Q: The target is a signal peptide protein from Endozoicomonas, and the binder is a nanobody, numbered sequentially along its chain.

Target: MLRKVLLTASILIMPAISFANGYVGQWHTVNEDTKKAESLVTIWEEGDELKGKIERILDPEARDMVCEKCEGDKKNKKLEGLTFIWGMEKEGSQYDDGKILDPTSGKIYSASMKLIEKGEKLEVRGYLGFAMLGRTQVWVKAE

Starting nanobody: DVQLQASGGGSVQAGGSLRLSCVASQNGVKMNTVGWYRQVPGSQRERVALIYNGVPQYAGSVEGRFTISRDNAKNSIYLQMNNLKPEDSAVYYCRAFIDKEYWGQGTQVTVSS

Co-folded model of the target and the binder:
């Protein structure tokens, strides 16, 4: 005289998602004013650091532009193919203490990155010195 | 859907100035890249000036004489042309890149000796 209700609720363990490095891969940069994609960036690991390059400029008329205002070995290099992010060091769940080159002005900023919106977006911040005067961009995962 | 209307062309003597305007047909259209191009009949269209990521760049033949600018509030792109030369005579086209490229219909500039 025992009524047992058999609940067949299996806890489905979600499939393991590989989290090798959610920063690595391709991202669309977004124009602040238009909210439209402007370029494709590839981020990769080199040792313990991240680097990034402009993989593709989406406007074909801008693809032959060069970094006229850059200094050193980047002066007059084409924007498309330019490594413009380097030295990104892991700091907890984000990357910091890196450098980002603004290819249109030739200026180099300190840089940090963090994944937001469950890794679907990448927050990229450039800043100068002790002052937290900086510019933040949000890039979207390219597929 | 976006239409660009170029204007401000005309005839001017060498050494003179003109200001070209290009207005987008719809308010609130934000443009990633804006530029001015020119074409002489029988030749390829030539890039004259471009604003990409807020920074202008110029063809060498016009640098120091021409200034590209934009006014986002008026959905307008401008080309100020100073110290005009006969070789600047052409049809001038404005261009914008938003999700794809869009072209104006052109405005004629004629510079006489």
């Amino acid at each position: 005289m025992l009524r047992k209700v058999l609940l067949t609720a299996s806890i489905l363990i979600m499939p393991a998602i590989s989290f090798a490095n959610g920063y690595v891969g391709q991202w669309h940069t977004v124009n602040e004013d238009t909210k439209k994609a402007e370029s494709l960036v590839t981020i990769w690991e080199e040792g313990d650091e991240l680097k990034g390059k402009i993989e593709r400029i989406l406007d074909p008329e801008a693809r032959d532009m060069v970094c006229e205002k850059c200094e050193g070995d980047k002066k007059n290099k084409k924007l498309e193919g330019l490594t413009f992010i380097w030295g990104m060091e892991k700091e907890g769940s984000q990357y910091d203490d890196g450098k980002i080159l603004d290819p249109t002005s030739g200026k180099i900023y300190s840089a940090s990155m963090k994944l937001i919106e469950k890794g679907e977006k990448l927050e990229v911040r450039g800043y100068l010195g002790f002052a937290m005067l900086g510019r933040t961009q949000v890039w979207v995962k390219a597929e | 859907d976006v239409q660009l209307q170029a204007s401000g062309g005309g005839s001017v003597q060498a050494g003179g100035s003109l200001r070209l305007s290009c207005v987008a047909s719809q308010n609130g259209v934000k443009m990633n890249t804006v530029g001015w191009y020119r074409q002489v009949p029988g030749s390829q269209r030539e890039r004259v000036a471009l604003i990409y990521n807020g920074v202008p760049q110029y063809a060498g033949s016009v640098e120091g004489r021409f200034t590209i600018s934009r006014d986002n509030a008026k959905n307008s792109i401008y080309l100020q042309m100073n110290n005009l030369k006969p070789e600047d005579s052409a049809v001038y086209y404005c261009r914008a890149f938003i999700d794809k490229e869009y072209w104006g219909q052109g405005t004629q500039v004629t510079v006489s000796s």

A: All structures and binding outcomes here are computer predictions, not measurements.

Q: The nanobody's L50 rests on target A62 and M65, while its R95 forms a salt bridge with target D59 and touches E61. What does L50M/R95I do?

A: Predicted affinity is far lower, and no reliable complex emerges. Losing a positive charge beside two acidic residues may be responsible, but the replacements cannot be separated.

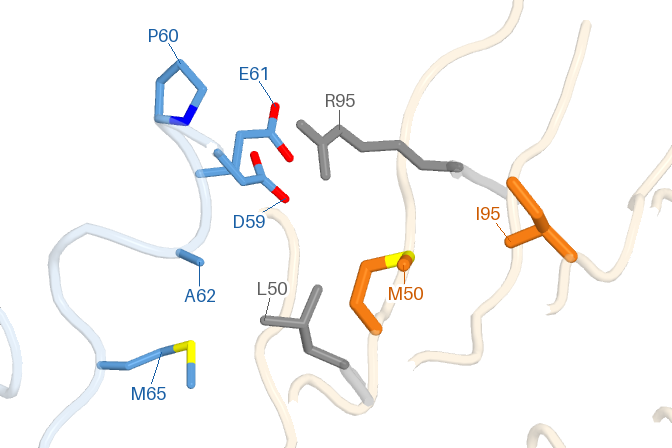
L50M/R95I near target D59, E61, A62 and M65, with old side chains gray, new ones orange and target residues blue. In every panel, a dashed line is a polar contact in that particular model; only those that persist from model to model count as bonds in the text.

Q: What about N32Q/T33E/R95P? Besides R95's salt bridge, it involves hydrogen bonds from N32 to target N31, T34 and the A37 backbone, and from T33 to target D59.

A: The calculation strongly disfavors it and cannot place it confidently. Plausibly, glutamate repels target D59, while proline removes the salt bridge and strains the backbone.

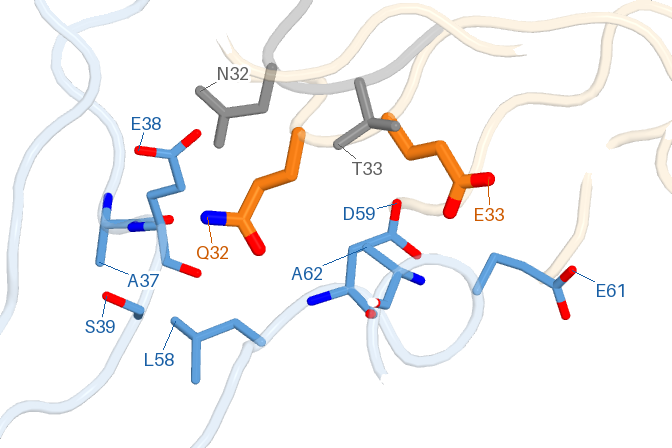
N32Q/T33E, overlaid on the parent's pose, near target A37, E38 and D59.

Q: Y52 lies against target E38, I57, A62, M65 and L79, and F97 against target L58 and D59. How does Y52D/F97A fare?

A: It is expected to be a much weaker binder, with no dependable pose. Removing two rings and putting an acid into a largely hydrophobic patch probably costs too much.

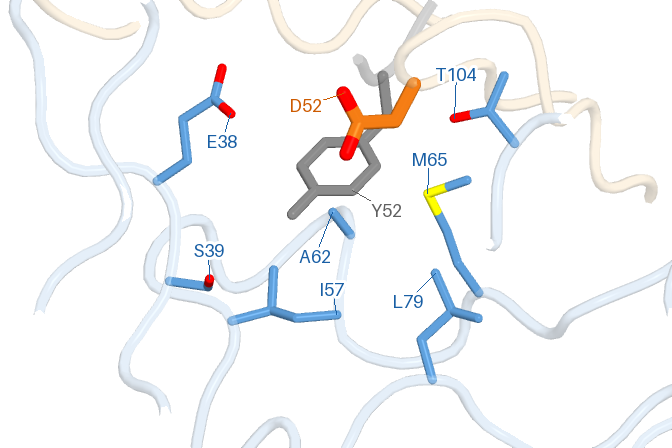
Y52D among target E38, I57, A62, M65 and L79.

Q: And Y52W/N53S? Y52 occupies that patch, while N53 only grazes target E38 and T104.

A: Predicted binding is greatly improved, and this mutant becomes the parent sequence. W52 keeps the tyrosine's contacts and adds target S39, while S53 hydrogen-bonds to target E38. Fuller packing and the new bond may both help, although N32 loses its bond to target N31.

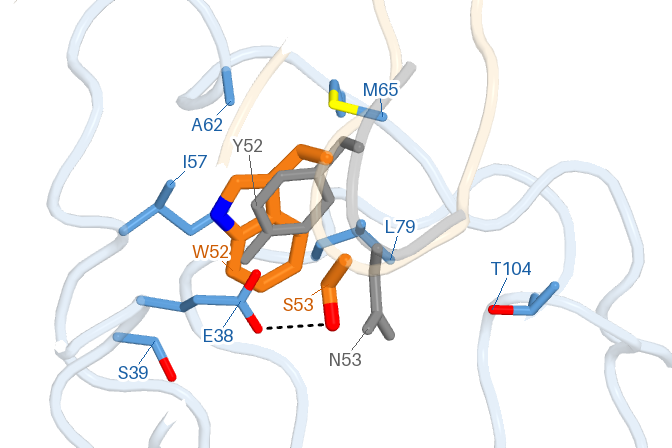
Y52W/N53S with target E38, S39, I57, M65 and L79.

Q: K30 touches target D33 and T34, and R95 pairs with target D59. What happens with K30W/R95K?

A: Predicted affinity falls sharply. W30 finds no lasting contact, K95 pairs with target E61 instead, and N32 loses its bonds to target T34 and A37. Disturbed CDR1 anchoring may contribute to the drop.

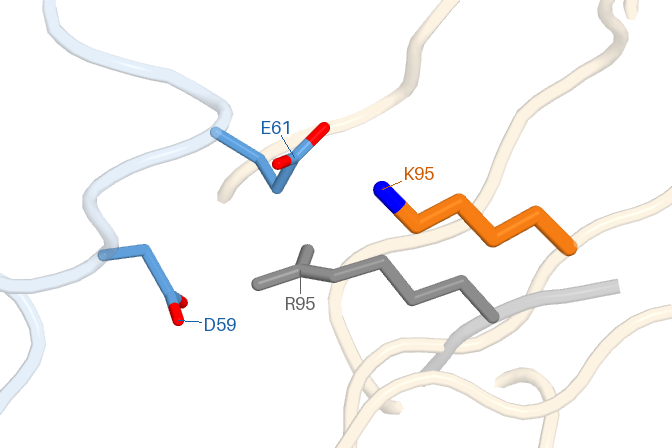
R95K beside target D59 and E61.

Q: What of T33Y/L50A/G54Y? T33 bonds to target D59, L50 covers target A62 and M65, and G54 skims target T104.

A: This mutant is strongly disfavored. Y33 lies against target D59, E61 and A62 without the hydrogen bond, and A50 scarcely reaches target M65. Y54 gains bonds to target N31 and D33, which apparently cannot compensate.

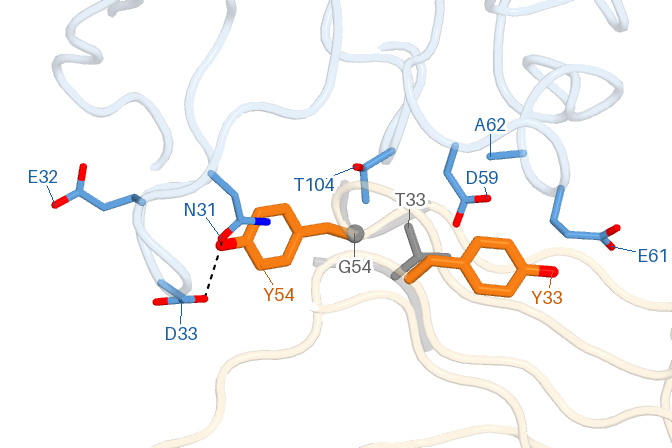
T33Y/G54Y with target N31, D33, D59, E61 and A62.

Q: M31 brushes target T34, F97 meets target L58 and D59, and I98 just reaches target K36. How does M31F/F97Y/I98L compare?

A: Predicted affinity is higher, making this the parent sequence. Y97 hydrogen-bonds to the target's L58 backbone and also contacts its P60, while L98 settles against target T34 and K36. F31 stays peripheral, and K30 and N32 lose packing against target T34. The CDR3 contacts may explain the gain, but no replacement is isolated.

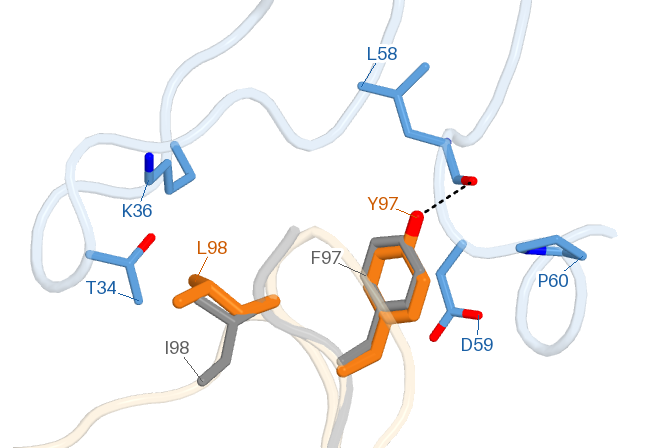
F97Y/I98L with target T34, K36, L58, D59 and P60.

Q: T33 bonds to target D59, and W52 fills the hydrophobic patch. What does T33S/W52R give?

A: Predicted binding is reduced. S33 keeps the bond, and R52 bonds to the target's E38 backbone but loses target S39, A62 and L79. A flexible, charged chain probably covers this surface less well than a ring.

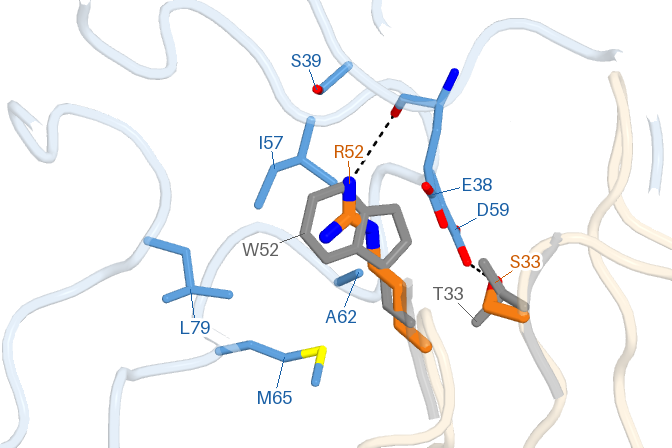
T33S/W52R near target E38, I57, D59 and M65.

Q: And N32G/T33I? N32 bonds to target T34 and the A37 backbone, and T33 to target D59.

A: The calculation disfavors it heavily. G32 hardly meets the target, and I33 touches target D59 but has no hydroxyl to bond with it. Losing these CDR1 hydrogen bonds is the likely cause.

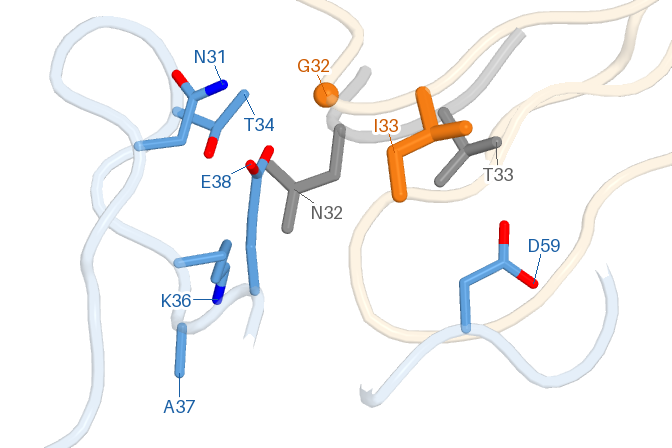
N32G/T33I with target N31, T34, A37 and D59.

Q: Y97 lies along target L58, D59 and P60 with its backbone bond, and D99 grazes target K36. What follows from Y97L/D99V?

A: Predicted binding is about unchanged, so the parent sequence stays. L97 touches only target D59, and V99 remains marginal. The ring at 97 seems dispensable in this setting.

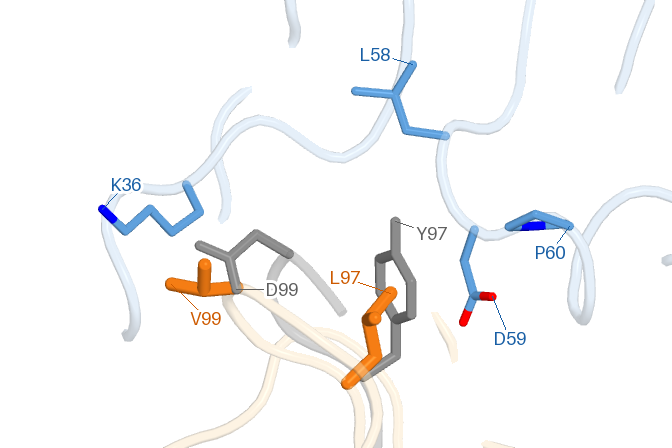
Y97L/D99V near target K36, L58, D59 and P60.

Q: What about Y97F/L98I, where Y97 bonds to target L58 and L98 leans on target T34 and K36?

A: Predicted affinity hardly moves, and the parent sequence is kept. Both restored residues hold the packing, without the hydrogen bond. That weakens the CDR3 explanation for the earlier gain and suggests a role for F31, though its contacts do not show why.

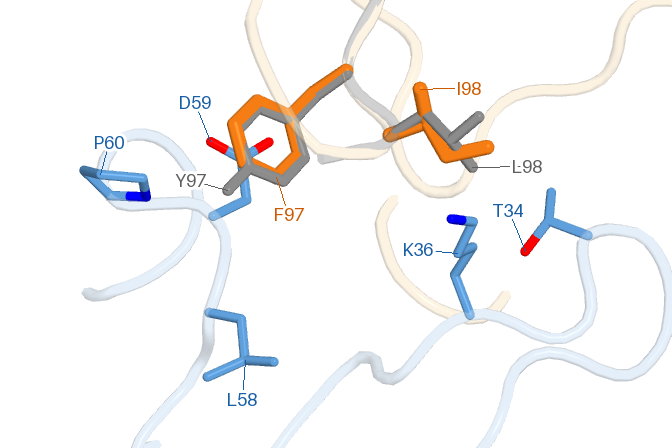
Y97F/L98I with target T34, K36, L58 and P60.

Q: How does W52I/Y97L do, replacing the rings on the hydrophobic patch and along target L58 to P60?

A: A much weaker binder is expected, and its placement is uncertain. Since Y97L is tolerated alongside D99V, suspicion falls on isoleucine being too small for the patch.

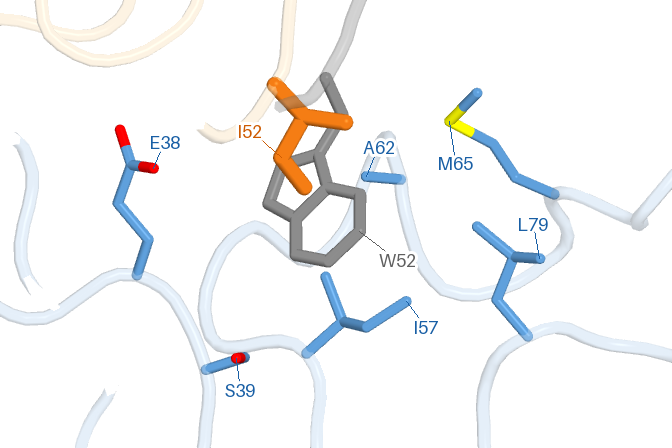
W52I among target E38, I57, A62, M65 and L79.

Q: R95 pairs with target D59, which Y97 also touches. What does R95I/Y97R do?

A: Predicted affinity is lower. R97 takes over the salt bridge, but I95 has no stable contact, and the binder's Y37 and L50 lose packing on target E61 and M65, respectively. The charge appears to serve better from position 95.

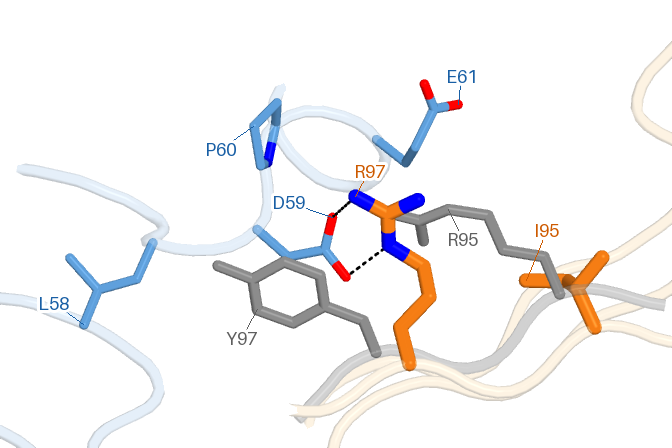
R95I/Y97R with target L58, D59, P60 and E61.

Q: And W52M/R95K, with W52 on the patch and R95 against target D59 and E61?

A: Predicted binding is greatly reduced. K95 keeps the salt bridge, but M52 misses target S39, A62 and L79, and binder E101 comes close to target D59 and E61. Thinner packing and charge repulsion may both count.

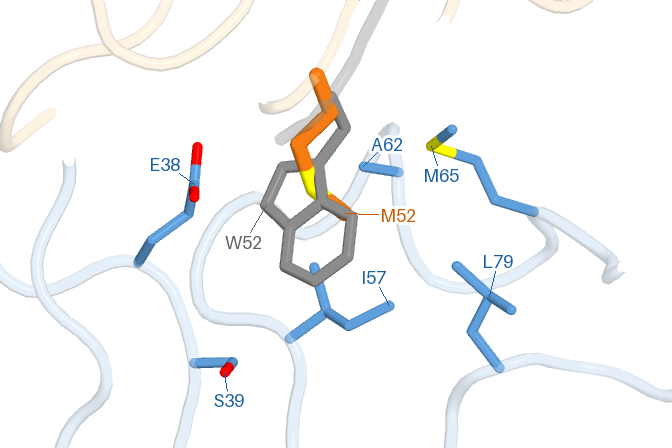
W52M among target E38, S39, I57, A62, M65 and L79.

Q: W52 covers the patch, S53 bonds to target E38, and Y97 to target L58. What about W52Q/S53I/Y97W?

A: Its predicted affinity is much lower. Q52 retains only target A62 and M65, I53 loses its hydrogen bond, and W97 keeps the packing alone. As position 97 tolerates other residues, the CDR2 losses seem the likelier cause.

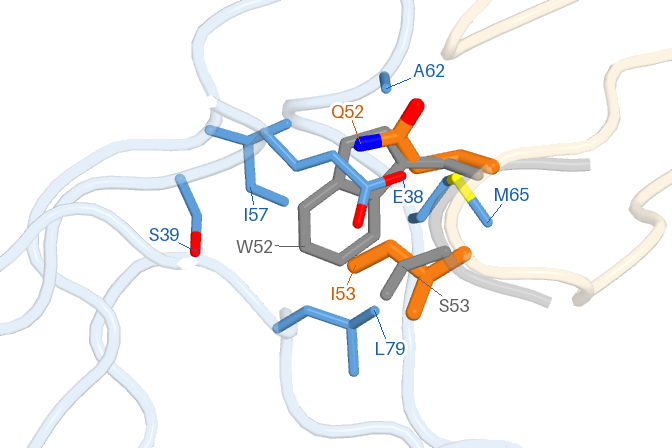
W52Q/S53I near target E38, I57, A62 and M65.

Q: K30 touches target D33, while P56 has no consistent partner. How does K30I/P56I fare?

A: It is expected to be a stronger binder and becomes the parent sequence. I30 contacts target D33 and T34, I56 brushes target M65 and E68, and neighboring V55 reaches target L79. Closer packing at either site could account for it.

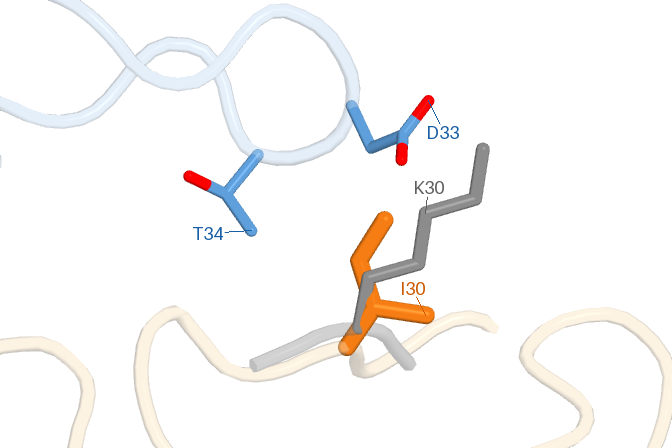
K30I beside target D33 and T34.

Q: I30 sits on target D33 and T34, and L98 on target T34 and K36. What comes of I30Q/L98E?

A: Predicted binding is essentially the same, and the parent sequence stands. Q30 only skims its former partners, and E98 grazes target K36 and A37, so tight packing at this edge seems unnecessary.

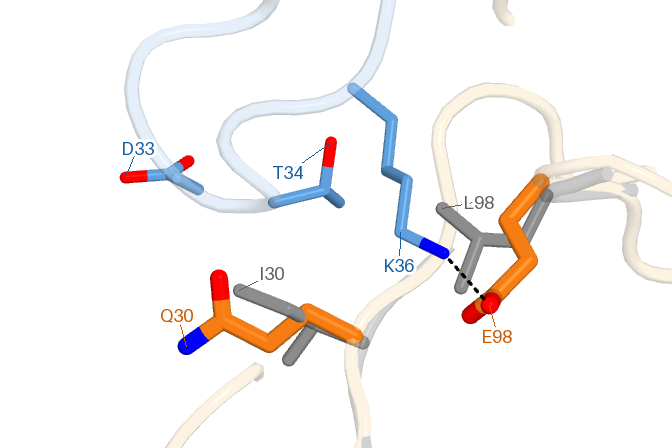
I30Q/L98E near target D33, T34 and K36.

Q: Which design comes out best overall?

A: The one carrying K30I/M31F/Y52W/N53S/P56I/F97Y/I98L, with a confidently modelled interface and far higher predicted affinity than the start: DVQLQASGGGSVQAGGSLRLSCVASQNGVIFNTVGWYRQVPGSQRERVALIWSGVIQYAGSVEGRFTISRDNAKNSIYLQMNNLKPEDSAVYYCRAYLDKEYWGQGTQVTVSS

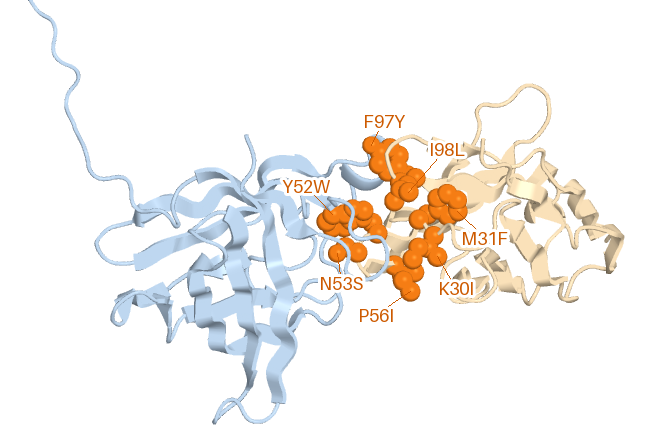
The final complex, with the target pale blue, the binder pale orange and side chains that differ from the start as orange spheres.

Q: What does this target want from a binder?

A: The predictions favor a large aromatic at 52, preferably tryptophan, over target I57, A62, M65 and L79, with L50 and V55 packing nearby and S53 bonding to target E38. They also favor polar anchors: N32 for target T34 and A37, and T33 and R95 for target D59. Framework Y37 and R47 add bonds to target E61 and D64, though neither is varied. Binder positions 30, 97 and 98 are more forgiving.

The calculation disfavors mutants with smaller or charged residues at 52, without the hydrogen bonds at 32 and 33, or without arginine at 95, even when lysine stands in. Because the replacements come in groups, these preferences for single positions remain inferences.